Designing a minibinder for an Enterococcus cecorum BRCT domain

An arginine on a short stretch of helix marks this site on the BRCT domain-containing protein of Enterococcus cecorum. Loops bearing polar and hydrophobic side chains lie around it. Every structure and binding effect described here is computed, not measured.

Target sequence: MKNKIEGKRFTFTGTLNTMNRHEAEDRVLNLHGIVQQFVSGNTDYLVTGNYQLSLFEPELVTRKRKMADKLLSQGSDLKIINEDIFLEMIKL

Starting binder, 68 residues: SNYLRPSEYSRGQLRDILQDIKDYVIMEKGRPLSGRSAARIFSYLEMWKQGRISDRETLRLIKEVLAQ

The predicted pose of the binder on its target:
């Protein structure tokens, strides 16, 4: 089975249902991926949690998503993925 | 979709919410959230988890801290 995490750069936003962010980040690091605090031109994946966005209105919690959307509109290969897709990637 | 009720959040998940707020402040204001402001916001998140304050009141209190 091929490790799809190795060498890839991940940023997290929002709350994951199944684990804390540091646990998700450790999974990426253990699979030889790279964790980034912010979305940039070299980010491969933005992992988005599934939560009560009404509590944290878009301007408070969506700035990373807005940057990712901007990069995508400019032709970036960045992928925005949900927790379910992330969990499948780390199962390897 | 799988939405958690406030009481279902772990303290670690509250720290993740706080981290997103910290990241927002860096991106918007170019400076880190102060330790005092972070502590105040975390206490509001704990009250929200406990059901002591509503979603709306929690957001209002957080915004007041961020407006300073």
């Amino acid at each position: 089975m091929k490790n799809k995490i190795e060498g890839k750069r991940f940023t997290f936003t929002g709350t994951l249902n199944t684990m804390n962010r540091h646990e998700a980040e450790d999974r990426v690091l253990n699979l030889h991926g790279i964790v980034q605090q912010f979305v940039s031109g070299n980010t491969d994946y933005l992992v988005t949690g599934n939560y009560q966005l009404s509590l944290f209105e878009p301007e408070l919690v969506t700035r990373k998503r807005k940057m990712a959307d901007k990069l995508l509109s400019q032709g970036s290969d960045l992928k925005i993925i949900n927790e379910d897709i992330f969990l499948e990637m780390i199962k390897l | 979709s799988n939405y958690l009720r406030p009481s279902e959040y772990s303290r670690g998940q509250l720290r993740d919410i706080l981290q997103d707020i910290k990241d927002y402040v860096i991106m918007e204001k170019g400076r880190p959230l102060s330790g005092r402001s972070a502590a105040r916001i975390f206490s509001y998140l704990e009250m929200w988890k406990q059901g002591r304050i509503s979603d709306r009141e929690t957001l209002r209190l957080i915004k007041e801290v961020l407006a300073q």

The binder's first helix runs along the site, with its D16, D20 and D23 facing target R21 and K64. Its other helices meet the target loop around L55. Each variant is compared with the reference, the best design so far, and changes always name binder residues.

Would D20E/I62V be a gain or a loss for binding?

Result: A large predicted loss. In the first helix, E20 keeps aspartate's salt bridges to target R21 and K64 and its hydrogen bond to the G14 backbone, adding one to T13. Position 62, in the third helix, has no steady target contact either way. These contacts do not explain the drop.

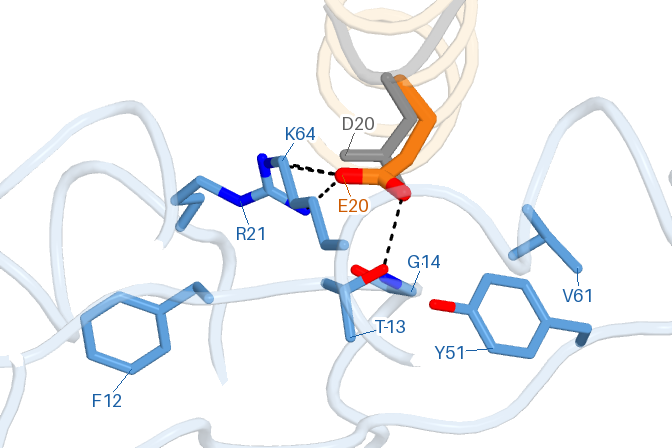
D20E near target T13, G14, R21 and K64, with the old side chain gray, the new one orange and target residues blue. Each close-up shows one of several predicted models, with close polar atoms joined by dashes; the text goes by what most predictions agree on, which may be fewer bonds.

Is D20E alone affinity-enhancing, affinity-reducing or neutral?

Result: Affinity-reducing, as modelled. Glutamate again keeps the old contacts and reaches target T13, so its extra length may simply fit less well. The milder loss suggests that I62V contributed to the previous one.

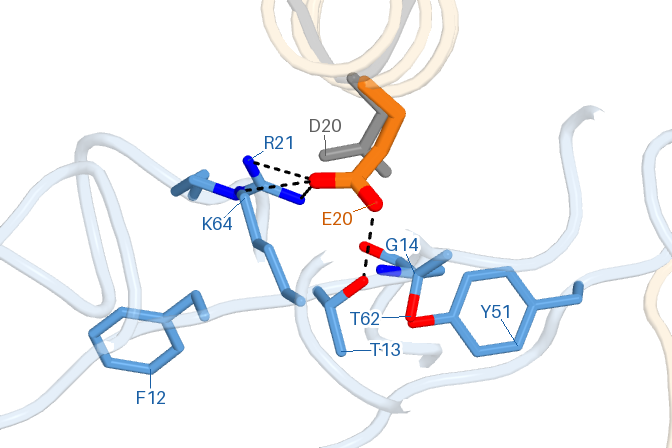
D20E beside target T13, G14, R21 and K64.

What is the verdict on Y9W/Q13H: tighter, looser or the same?

Result: Predicted to be looser. In the first helix, W9 still packs on target T15 and adds a hydrogen bond to Q52. H13 retains glutamine's bond to the target L16 backbone but loses its packing on T15. Neither change can be singled out.

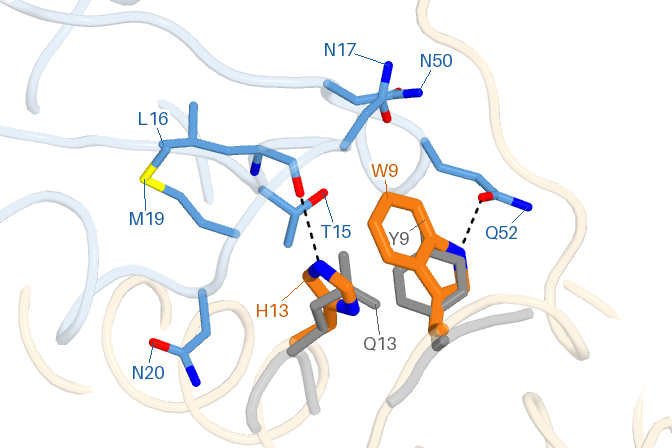
Y9W/Q13H with target T15, L16 and Q52.

What happens to affinity when D16W is introduced?

Result: Computed affinity falls sharply. Binder D16 packs against target R21 and hydrogen-bonds to its backbone. With tryptophan, whose bulky side chain cannot accept such a bond, no reliable pose emerges.

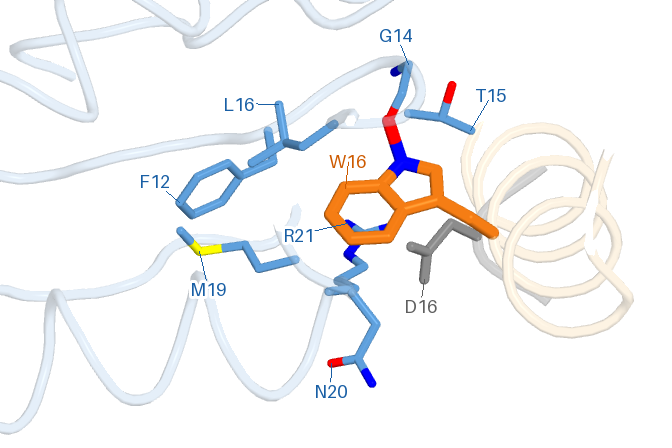
D16W near target N20 and R21.

Would D16H/Q19N bring a gain or a loss?

Result: A large predicted loss, again without a trustworthy pose. Neighboring binder Q19 only grazes target R21 and Q37 in the reference, making the removal of D16 the likelier, though unproven, cause.

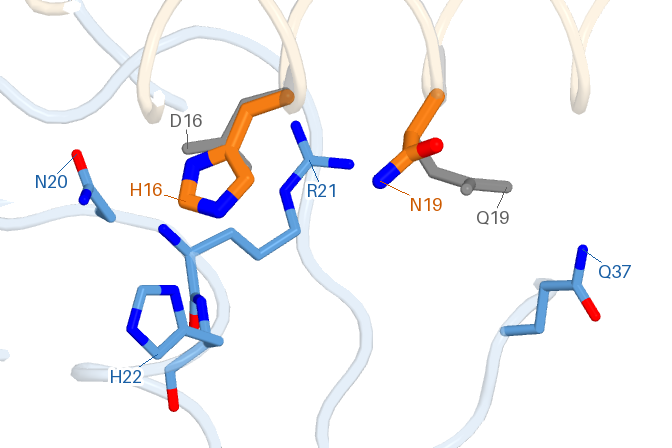
D16H/Q19N laid onto the reference pose, near target R21 and Q37.

Does L4F/M27Y enhance affinity, reduce it or leave it alone?

Result: It reduces predicted affinity. In the opening loop, F4 packs on target N17, which leucine hardly reaches. In the first helix, Y27 keeps methionine's packing on target F38 and R63 and adds K64. The added contacts leave the loss unexplained.

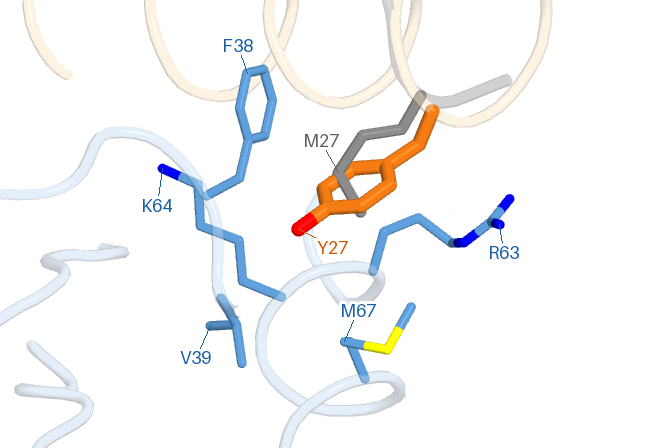
M27Y against target F38, R63 and K64.

Is binding tighter, looser or the same with D23R/D55L?

Result: Much looser in the prediction, with no dependable pose. Binder D23 hydrogen-bonds to target Q37, packs on F38 and forms a salt bridge with K64, which arginine would probably repel. Binder D55, in the third helix, only brushes the target, but its share is not isolated.

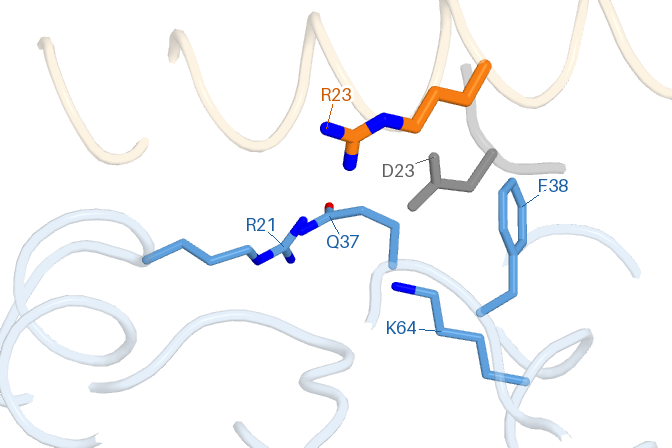
D23R near target Q37, F38 and K64.

How does affinity respond to D16Q?

Result: Predicted affinity drops steeply. Q16 packs on target T15 and R21, but its hydrogen bond moves from the R21 backbone to that of L16. Binder K63 also loses its salt bridge to target E57. Every replacement tried at 16 suggests a need for aspartate's short reach and negative charge.

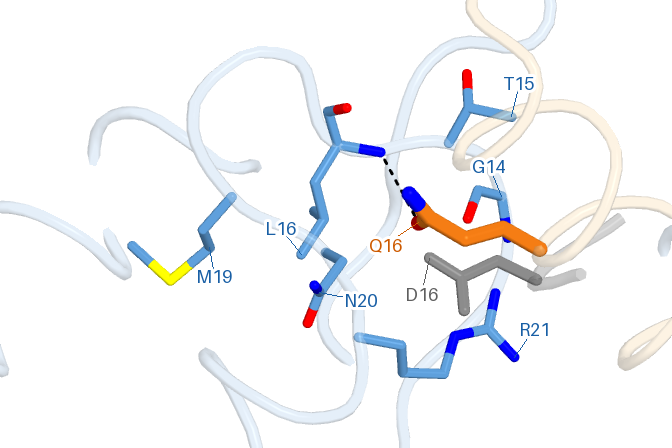
D16Q among target T15, L16 and R21.

Would S10Q/Q13L be a gain or a loss?

Result: A predicted gain. Position 10 gives up its hydrogen bond to target N20. L13 loses glutamine's bond to the target L16 backbone and packs on T15 and Q52. The pose shifts: binder Y9 leaves target T15 to bond with the L16 backbone and pack on M19, while binder L4 meets target E23. This reseating may explain the gain, which belongs to the pair. Both changes enter the reference.

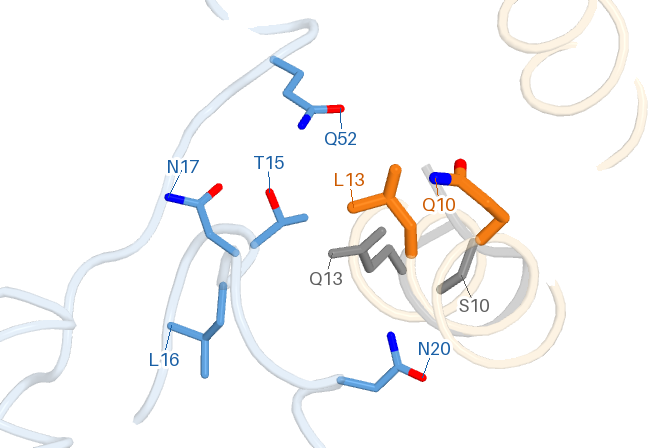
S10Q/Q13L with target T15, L16, N20 and Q52.

Is I17Y affinity-enhancing, affinity-reducing or neutral?

Result: Affinity-reducing, by computation. This first-helix position keeps its packing on target T15 and adds F56, but binder L59 loses target L53. The larger ring may disturb the neighboring packing.

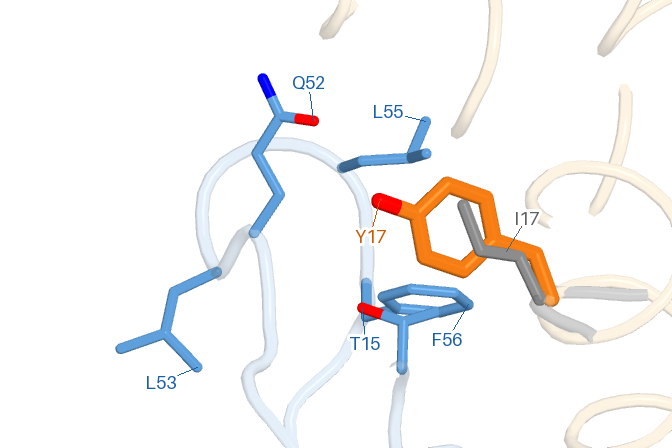
I17Y near target T15, L53 and F56.

What is the verdict on L4K: tighter, looser or the same?

Result: Predicted to be tighter. Leucine packs on target M19 and E23, whereas lysine has no steady contact, and binder K63 loses target E57. The contacts do not account for the gain, although lysine may suit an exposed loop near acidic E23. L4K joins the reference.

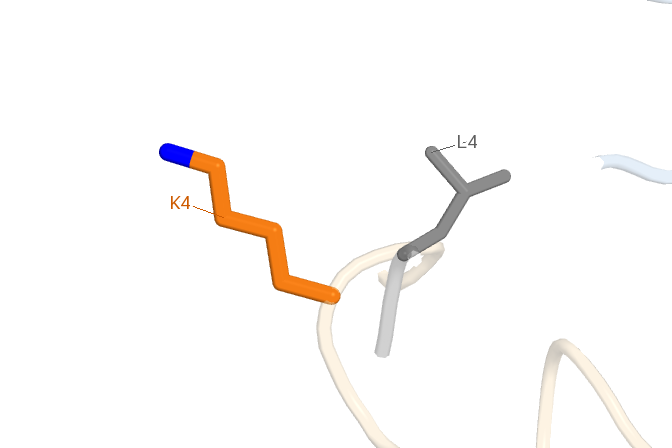
L4K, with the preceding binder laid onto the variant's pose and no target residue close enough to draw.

What happens to affinity with Y24R/I26L?

Result: Modelled affinity falls sharply. In the first helix, Y24 lies against target E59, L60 and R63. Arginine keeps L60 and bonds to the E59 backbone, but loses R63. Position 26 packs on target F38 either way. Losing the aromatic ring is a plausible cause, not tested separately.

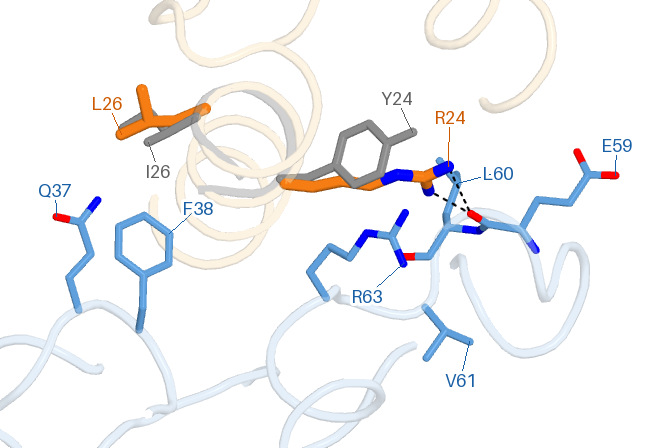
Y24R/I26L beside target F38, E59, L60 and R63.

Would Y9K/L59M be a gain or a loss?

Result: A large predicted loss. Binder Y9 bonds to the backbone of target L16 and N17 and packs on N17 and M19; lysine holds no steady contact. In the third helix, M59 trades target L53 and P58 for F56 and L60. Binder I17 and W48 also lose packing. The missing tyrosine may matter most, but both changes are suspects.

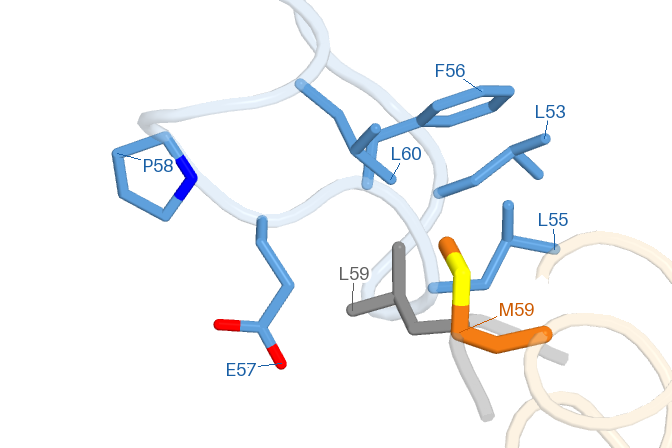
L59M among target L53, F56, P58 and L60.

Is I21Q affinity-enhancing, affinity-reducing or neutral?

Result: Strongly affinity-reducing in the prediction, with no reliable pose. Binder I21, in the first helix, only skims target L60 and V61, too little to explain the loss. A polar side chain here may unsettle the binder's own core.

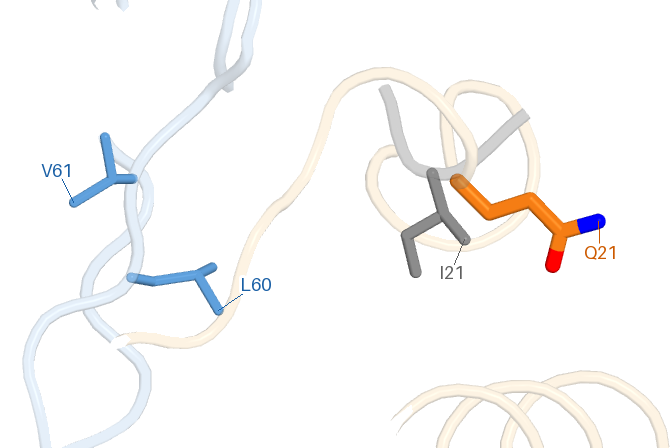
I21Q near target L60 and V61.

What is the verdict on L59V: tighter, looser or the same?

Result: Predicted to be about the same. Valine keeps target L53 and exchanges P58 for F56 and E57. Binder K4 and K63 gain salt bridges to target E23 and E57, respectively, without clear benefit. The reference keeps leucine.

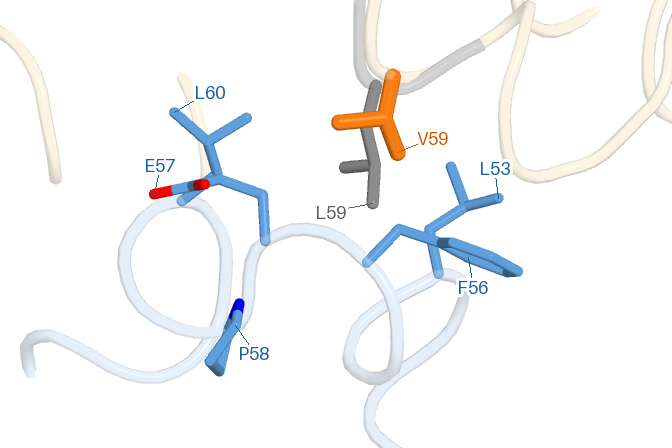
L59V among target L53, F56, E57 and P58.

What happens to affinity when D20H is introduced?

Result: Computed affinity falls steeply. In the reference, D20 hydrogen-bonds to target T13 and the G14 backbone and forms salt bridges with R21 and K64. Histidine yields no dependable pose, probably because its ring is bulkier and lacks the negative charge.

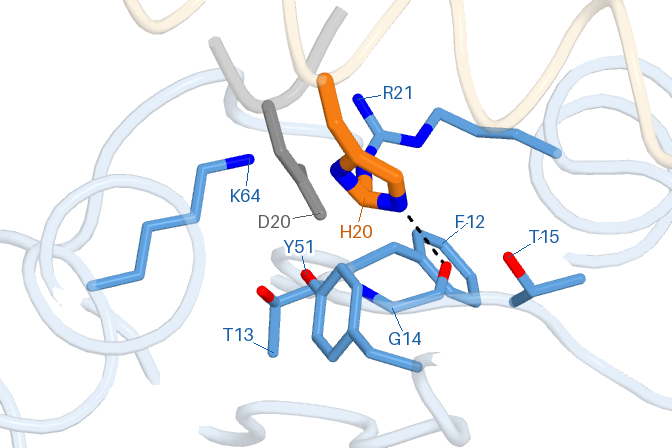
D20H beside target T13, G14, R21 and K64.

Would D20R be a gain or a loss?

Result: A large predicted loss, and the pose is again uncertain. Arginine puts a positive charge where aspartate pairs with target R21 and K64, so repulsion is likely. Together with the glutamate and histidine variants, this suggests that both charge and length matter here.

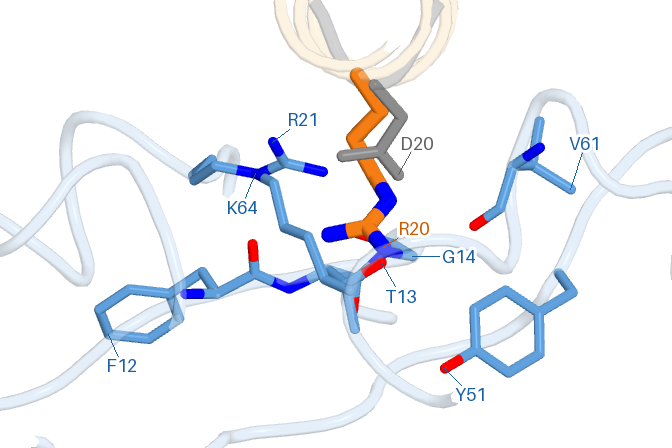
D20R laid onto the reference pose, near target T13, G14, R21 and K64.

The best design overall carries L4K/S10Q/Q13L. It is predicted to bind better than the starting design, and its interface is modelled with confidence.

Final binder: SNYKRPSEYQRGLLRDILQDIKDYVIMEKGRPLSGRSAARIFSYLEMWKQGRISDRETLRLIKEVLAQ

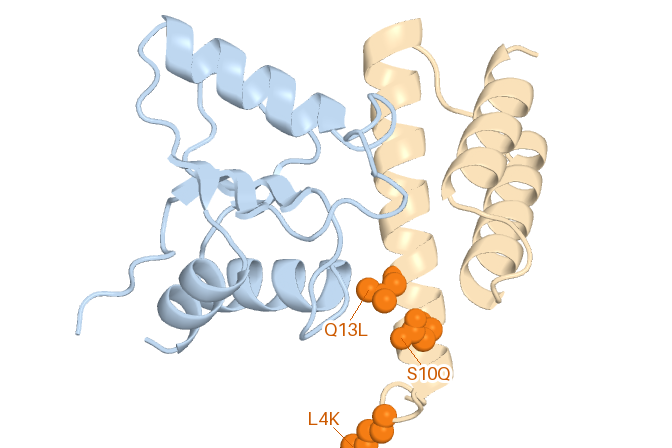
The final complex, with the target pale blue, the binder pale orange and the side chains that differ from the start as orange spheres.

For this target, the predictions favor a row of short acidic side chains along the binder's first helix: D16 at the backbone of target R21, D20 between R21 and K64, and D23 beside Q37 and K64. They disfavor longer, bulkier or positive replacements, though the evidence at 23 comes from a paired change.

Around that row, they favor keeping Y9 against the target loop from L16 to M19, L13 and I17 on target T15, Y24 on target L60, and I26 and M27 on target F38. Binder W48 and L59 cover target L53, with valine tolerated at 59, and I21 appears to need its hydrophobic character. Lysine is preferred to leucine at 4, and glutamine at 10 is supported only together with L13. Variants with larger rings at 9, 17 or 27 fare worse despite touching more of the target, so extra contacts alone are a poor guide to predicted affinity.